# Substitutions in an antibody Fv against a Planctomycetota integrase

The target is an integrase from Planctomycetota, possibly a single domain of it. Its binding site is mostly helical, mixing aromatic and charged side chains, with a neighboring strand region.

Target sequence: MKKHEWREKTEDGGVRLVTATRHAGKWALQSRLKSEMEWTKFPTIPLEDLEALREVIWNKYQRSRVPHGHVLEIDQLIERAKN

Starting Fv: VH: QVQLVQSGAEVKKPGSSVKVSCKASGGSLRRLTLGWVRQAPGQGLEWVGSVLRVTDDTNYARKFQGRVTITADKSSNIAYMELTSLRFEDTAVYYCARFGPPTPDSSNPNKYKPNEVWGQGTTVTVSS VL: QSALTQPPSASGSPGQSVTISCTGTYNDVGNQNFVSWYQQHAGKVPKLMIFEVSKRASGVPDRFSGSKSGNTASLTVSGLQAEDEADYYCSSIDNSNGHYVFGGGTKLTVL

Predicted starting complex, target first:
Amino acid sequence: MKKHEWREKTEDGGVRLVTATRHAGKWALQSRLKSEMEWTKFPTIPLEDLEALREVIWNKYQRSRVPHGHVLEIDQLIERAKN
Amino acid sequence: QVQLVQSGAEVKKPGSSVKVSCKASGGSLRRLTLGWVRQAPGQGLEWVGSVLRVTDDTNYARKFQGRVTITADKSSNIAYMELTSLRFEDTAVYYCARFGPPTPDSSNPNKYKPNEVWGQGTTVTVSS
Amino acid sequence: QSALTQPPSASGSPGQSVTISCTGTYNDVGNQNFVSWYQQHAGKVPKLMIFEVSKRASGVPDRFSGSKSGNTASLTVSGLQAEDEADYYCSSIDNSNGHYVFGGGTKLTVL
Repeated sequence: MKKHEWREKTEDGGVRLVTATRHAGKWALQSRLKSEMEWTKFPTIPLEDLEALREVIWNKYQRSRVPHGHVLEIDQLIERAKN
Repeated sequence: QVQLVQSGAEVKKPGSSVKVSCKASGGSLRRLTLGWVRQAPGQGLEWVGSVLRVTDDTNYARKFQGRVTITADKSSNIAYMELTSLRFEDTAVYYCARFGPPTPDSSNPNKYKPNEVWGQGTTVTVSS
Repeated sequence: QSALTQPPSASGSPGQSVTISCTGTYNDVGNQNFVSWYQQHAGKVPKLMIFEVSKRASGVPDRFSGSKSGNTASLTVSGLQAEDEADYYCSSIDNSNGHYVFGGGTKLTVL
């Protein structure tokens, strides 16, 4: 299982925590506002989150921390999300 | 089209600091790898450092470690490079650049497009 | 010094081919495929020509090509034209630390 985490500032100044995981070739994503207790799971990963994930895993790929195949999987998910 | 527009030329004294800004238009800096590259007069390109905006992870060239800080204001879409303890040899044009990964073409996913944009450069002159 | 090594100059006549070398180490050229080439005309910002060793950026003519063998990357300009007169820089990423590195540059003169 591979785990990728980041945080981003929301428009109202809050913080959104994001966790993406890969298990058995399948990607899952959840997020939570830092001010809240519960995580939201996404049955279909939103396009904006897929694009953020791609930036994170590309940086890791350049440092040999993840295989190129993970980048290709995310690119396929991005393409499907645009359709 | 994303464009990177940098702040104006600066003249600084040795020992002082400079902070150069880089504003994105036509796109967001929120999820980009943003780098800074400098070029002294008559010299080649030299990487200063970069930040991955998604995680705010920074990476600085060894030569600049301890003197450079790269930051970004996600709400205003502006990134900054601050260089301290300026020396005469820091006189250069400083570029910001987005070194984004190649992206698939939405109409042909087997083809990739580079996702790289350079600012116009900011001349920093260090003189007494 | 971790800079990539390029010849300081190269030249050719119109219509000829010129190859510019870029030599680094195993960690920045030999074991990975993130070599890029930039063209810089005097007083202008650098323009990306080649990325990922051999891929042409948008709008770059087919006469620009890139390759790699061992720890050396190469940019070949065929059918040399006057507008190709510029400085050319290679760049890569050192796999061990994630640092970007540039070559010292090559001034290409069209005779």

All complexes here are modeled, and all binding outcomes are predictions rather than measurements. Numbering is sequential along each chain, not by an antibody scheme. Binder residues carry VH or VL; unprefixed residues belong to the target. The parent is the best design so far.

## Trial 1: VH p.Tyr112Pro + VL p.Phe34Pro

VH Tyr112 hydrogen-bonds to Asp75, and VL Phe34 rests against Trp58, Tyr61 and Gln62. Both become proline, and the predicted outcome for binding is a large decline. No reliable pose emerges, and the parent stays. Lost aromatic contacts or distorted loops could be responsible.

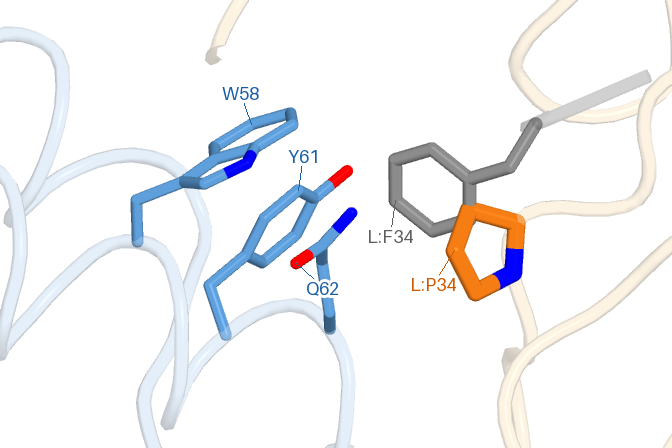
VL p.Phe34Pro beside Trp58, Tyr61 and Gln62, with the old side chain gray, the new one orange and target residues blue. The close-ups each come from a single predicted structure, whose polar contacts are dashed; the discussion ignores those that don't recur across predictions.

## Trial 2: VH p.Val54Thr + VL p.Asp94Ser

VH Val54 touches Trp6 and Val56, while VL Asp94 has no lasting target contact. The prediction is that this pair greatly weakens binding. The Fv's placement becomes uncertain. A hydroxyl may suit the nonpolar patch poorly, though the VL substitution could also contribute.

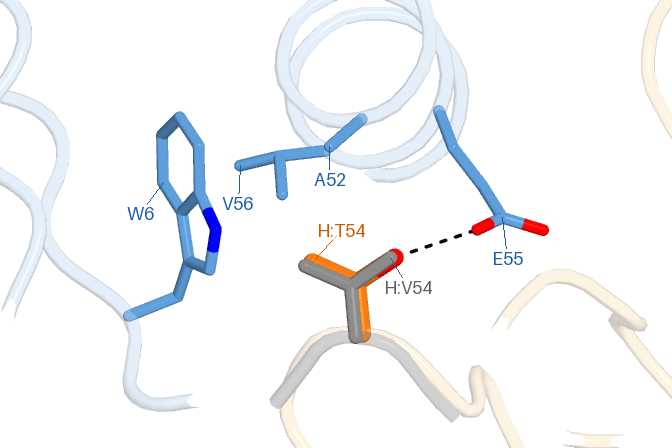
VH p.Val54Thr near Trp6, Ala52 and Val56.

## Trial 3: VH p.Pro101Glu

VH Pro101, in CDR-H3, lies against Arg54, Glu55 and Trp58. Given glutamate here, the model expects diminished binding. It yields no dependable contacts, but repulsion from Glu55 is a plausible cause.

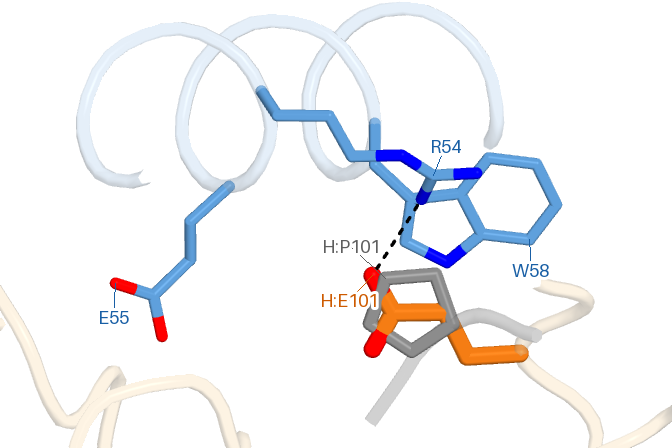
VH p.Pro101Glu beside Arg54, Glu55 and Trp58.

## Trial 4: VH p.Arg31Pro + VH p.Tyr112Asn

VH Arg31 forms salt bridges with Glu8 and Glu48 and touches Ala52; VH Tyr112 bonds to Asp75. When both substitutions enter the parent, predicted binding declines. The pose is unresolved. Proline cannot pair with the glutamates and asparagine may fall short of Asp75, so either could matter.

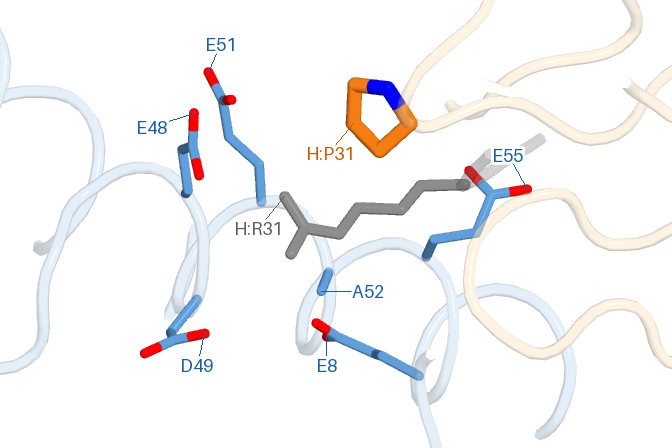
VH p.Arg31Pro near Glu8, Glu48 and Ala52.

## Trial 5: VH p.Thr55Val + VH p.Ser106Gly + VL p.Phe34Trp

VH Thr55 touches Trp6, VH Ser106 has no stable partner, and VL Phe34 meets Trp58, Tyr61 and Gln62. All three change, and the computed outcome is a decline in binding. No clear complex forms. Tryptophan may be too bulky, or glycine may loosen CDR-H3.

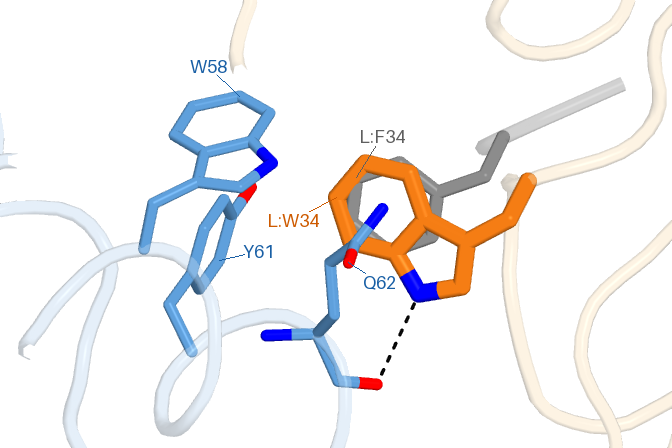
VL p.Phe34Trp beside Trp58, Tyr61 and Gln62.

## Trial 6: VL p.Asn95Ser + VL p.Tyr100Leu

In CDR-L3, VL Asn95 hydrogen-bonds to Ser64 and VL Tyr100 grazes Gln62. The prediction is that this pair strengthens binding, and it becomes the parent. VL Ser95 only brushes Gln62, Arg63 and Ser64, and VL Leu100 makes no persistent contact. These contacts do not explain the gain.

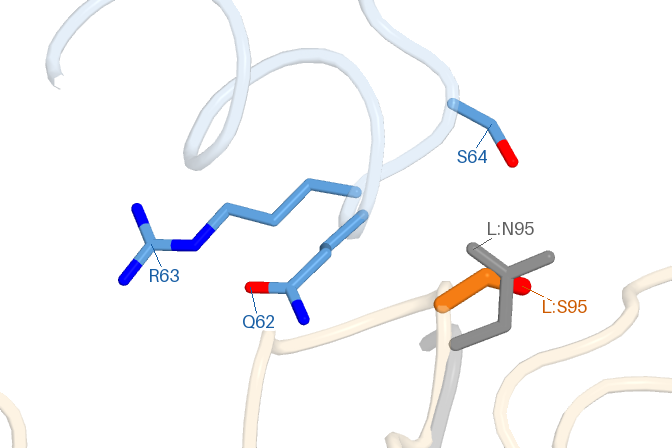
VL p.Asn95Ser near Gln62, Arg63 and Ser64.

## Trial 7: VL p.Gln32Tyr

VL Gln32, in CDR-L1, has no consistent hold on the target. Given tyrosine here, the model expects improved binding, and the substitution is kept.

VL Tyr32 lies against Tyr61 and Ser64 and hydrogen-bonds to Ser64. Backbone bonds also appear from VL Ser95 to Ser64 and from VH Pro101 to Arg54, although VL Phe34 loses Trp58. The gain likely comes from a ring that covers aromatic surface while its hydroxyl offers a polar contact.

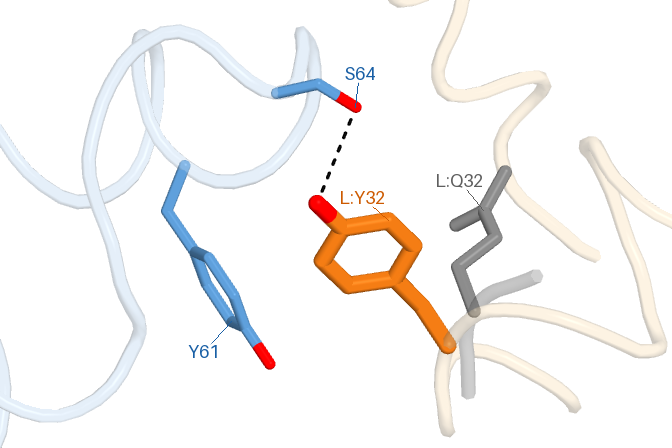
VL p.Gln32Tyr beside Tyr61 and Ser64.

## Trial 8: VH p.Val54Ile + VH p.Tyr112Arg

In this parent, VH Val54 touches Trp6, Ala52 and Val56, and VH Tyr112 bonds to Asp75. When both are replaced, predicted binding improves, and the pair carries forward.

VH Ile54 keeps Trp6 and Ala52. VH Arg112 forms a salt bridge with Asp75 despite the nearby positive charge of Arg54, and CDR-H3 now reaches Glu79. Fuller nonpolar packing, charge pairing or both may account for the gain.

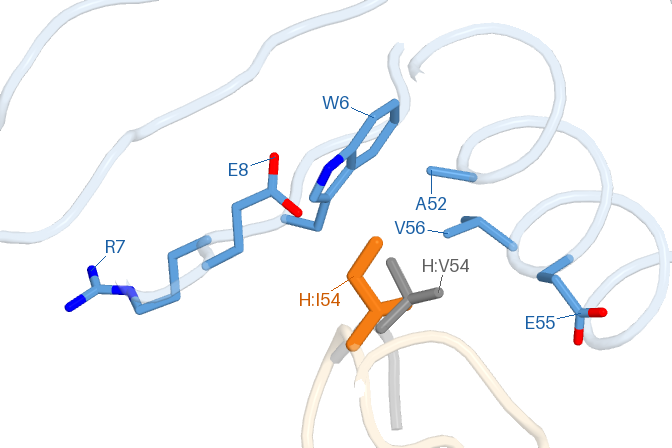
VH p.Val54Ile near Trp6, Ala52 and Val56.

## Trial 9: VH p.Pro102Tyr + VH p.Pro104Asp + VH p.Asp105Arg

VH Pro102 touches Trp58 and bonds through its backbone to Arg54. VH Pro104 contacts Arg54, Asp75, Ile78 and Glu79, and the VH Asp105 backbone bonds to Glu79. With all three changed, the predicted outcome is a large loss of binding. No trustworthy pose remains. Removing the prolines may relax the loop, and VH Asp104 would face acidic neighbors.

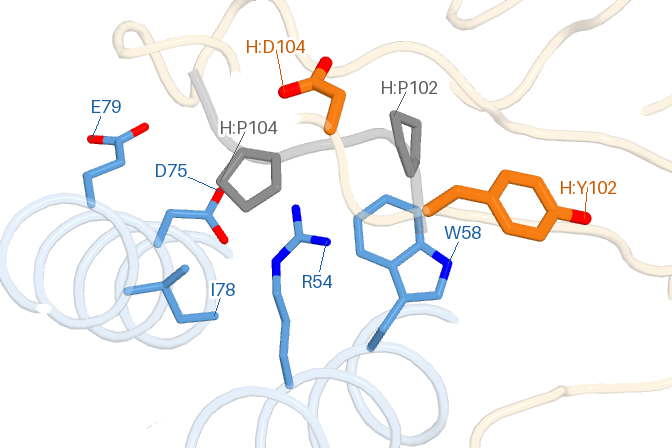
VH p.Pro102Tyr + VH p.Pro104Asp laid onto the parent's pose, near Arg54, Trp58, Asp75 and Glu79.

## Trial 10: VH p.Ile54Val + VH p.Pro102Glu

VH Ile54 meets Trp6 and Ala52, while VH Pro102 engages Arg54 and Trp58. This pair is expected to weaken binding greatly. VH Val54 touches Trp6, Glu55 and Val56, but VH Glu102 holds nothing steadily, and VH Pro101 loses Trp58. Since earlier parents tolerate the valine, losing the proline is the likelier cause, though it is not isolated.

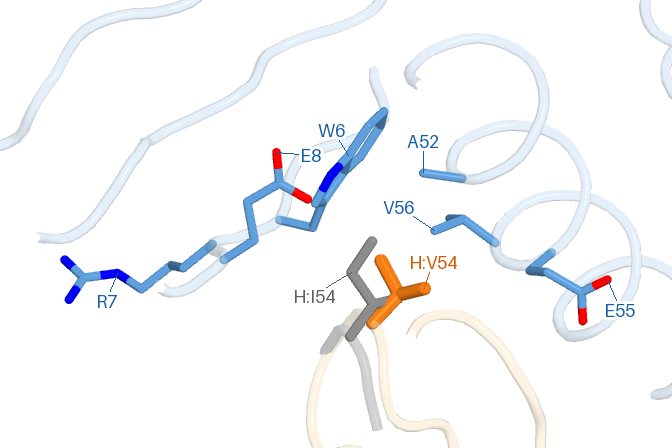
VH p.Ile54Val near Trp6, Glu55 and Val56.

## Trial 11: VH p.Thr103Ala + VH p.Arg112Asn + VL p.Gly98Thr

VH Thr103 skims Arg54, VH Arg112 pairs with Asp75, and VL Gly98 lightly touches Gln62 and Arg63. Given these substitutions, the model expects sharply diminished binding. It cannot place the Fv reliably. Losing the salt bridge may matter, as may crowding where glycine had no side chain.

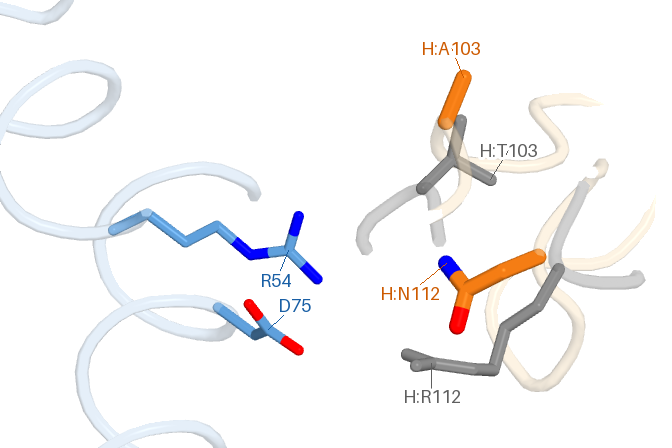
VH p.Thr103Ala + VH p.Arg112Asn laid onto the parent's pose, near Arg54 and Asp75.

## Trial 12: VH p.Arg30Tyr + VH p.Pro101Val + VH p.Asn110Asp

VH Arg30 pairs with Glu8, VH Pro101 meets Arg54, Glu55 and Trp58, and VH Asn110 has no regular partner. When the three substitutions enter the parent, predicted binding improves, and all are kept.

VH Tyr30 grazes Glu8 and Lys9, VH Val101 retains Trp58, and VH Asp110 stays unengaged. VH Arg31 loses Glu48 and Ala52, but VH Thr33 gains hydrogen bonds to Glu55 and Asn59, and VH Ile54 bonds backbone to backbone with Arg7. The benefit may come from VH settling differently, with no single substitution clearly responsible.

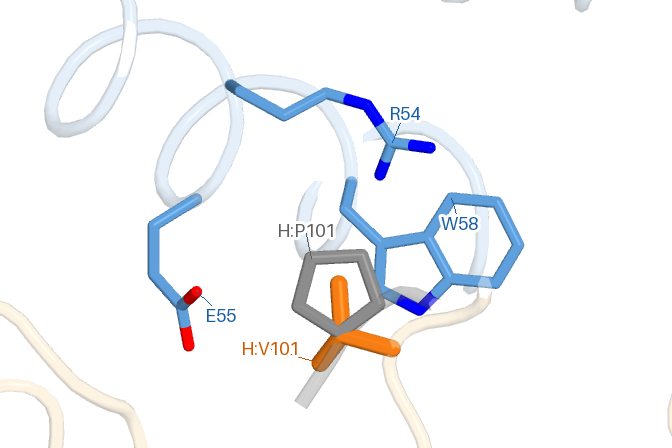
VH p.Pro101Val beside Arg54, Glu55 and Trp58.

## Trial 13: VH p.Arg31Lys + VH p.Leu32Arg + VH p.Thr55Lys

VH Arg31 pairs with Glu8 close to Arg16, VH Leu32 brushes Glu55, and VH Thr55 rests on Trp6 and Val56. All three change, and the computed outcome is a steep decline in binding. The pose is uncertain. Long charged side chains may disturb CDR-H1 or fit poorly against the nonpolar patch.

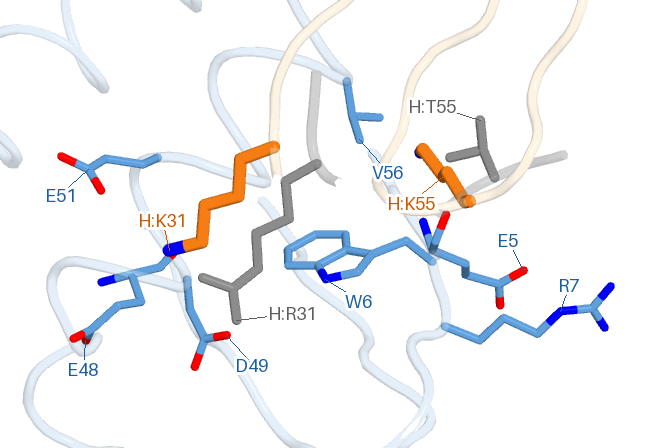
VH p.Arg31Lys + VH p.Thr55Lys laid onto the parent's pose, near Trp6, Arg7, Glu48 and Val56.

## Trial 14: VH p.Asn59Glu + VH p.Val101Trp

VH Asn59 scarcely reaches Arg63, and VH Val101 touches Trp58. The prediction is that this pair weakens binding. VH Glu59 nevertheless forms a salt bridge with Arg63, and VH Trp101 covers Arg54 and Trp58, while VL Tyr32 loses its packing against Ser64. The contacts do not readily explain the decline, though the larger ring may strain the fit.

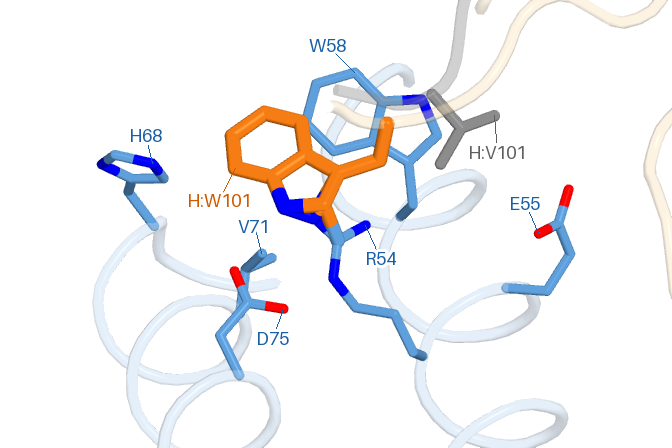
VH p.Val101Trp near Arg54, Trp58, His68 and Val71.

## Trial 15: VL p.Ser95Asn

VL Ser95 lightly touches Gln62, Arg63 and Ser64. Given the original asparagine, the model expects essentially unaltered binding, so the parent stays. VL Asn95 makes the same faint contacts. This hints that the gain in trial 6 comes from VL p.Tyr100Leu, although the surrounding design now differs.

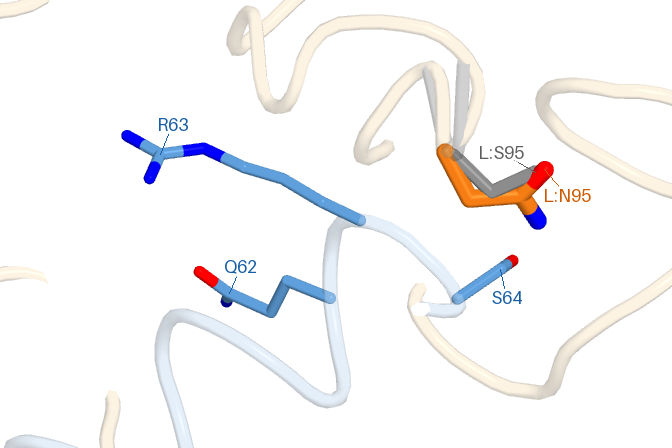
VL p.Ser95Asn beside Gln62, Arg63 and Ser64.

## Trial 16: VH p.Ile54Val + VL p.Phe34Leu

VH Ile54 contacts Trp6, Glu8 and Ala52 and bonds to the Arg7 backbone; VL Phe34 spans Trp58, Tyr61 and Gln62. When both are replaced, predicted binding declines greatly. VH Val54 keeps only Trp6 and Ala52, and VL Leu34 only Trp58. The smaller side chains probably underfill their patches, but their shares cannot be separated.

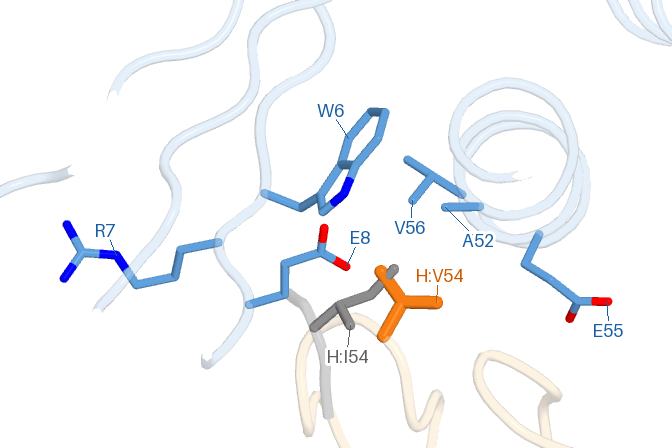
VH p.Ile54Val near Trp6, Arg7, Glu8 and Ala52.

## The resulting design

The best design is the parent from trial 12, which also carries the substitutions of trials 6, 7 and 8. It is predicted to bind far better than the start, with a well-defined modeled interface.

Final Fv: VH: QVQLVQSGAEVKKPGSSVKVSCKASGGSLYRLTLGWVRQAPGQGLEWVGSVLRITDDTNYARKFQGRVTITADKSSNIAYMELTSLRFEDTAVYYCARFGVPTPDSSNPDKRKPNEVWGQGTTVTVSS VL: QSALTQPPSASGSPGQSVTISCTGTYNDVGNYNFVSWYQQHAGKVPKLMIFEVSKRASGVPDRFSGSKSGNTASLTVSGLQAEDEADYYCSSIDSSNGHLVFGGGTKLTVL

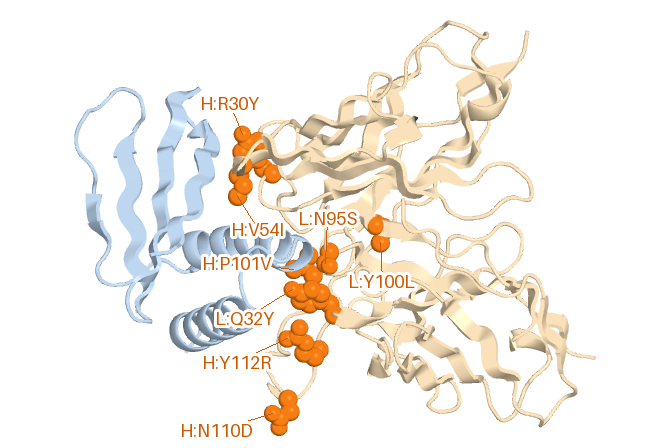
The whole final complex, with the target pale blue, the binder pale orange and side chains that differ from the start as orange spheres.

## What this target wants from a binder

The predictions favor aromatic cover for the helix face at Trp58, Tyr61 and Gln62. VL Phe34 spans it, and VL Tyr32, the only gain traced to a lone substitution, extends it to Ser64. In CDR-H3, they favor compact, uncharged residues: VH Val101 and VH Pro102 on Trp58, and VH Pro104 on Asp75.

Around Trp6, Ala52 and Val56, the favored side chains are branched and uncharged, as in VH Leu52, VH Ile54 and VH Thr55. Polar partners complete the site: VH Arg31 with Glu8, VH Arg98 and VH Thr33 with Glu55, and VH Asp57 with Arg63. VH Arg112 is retained, but its Asp75 bridge is absent from the final model, so its role is less certain.

The predictions disfavor variants that put acids at VH 101, 102 or 104, replace VL Phe34, or swap contacting residues for proline, though most of this evidence comes from combined substitutions. An added salt bridge or a larger ring does not guarantee better predicted binding.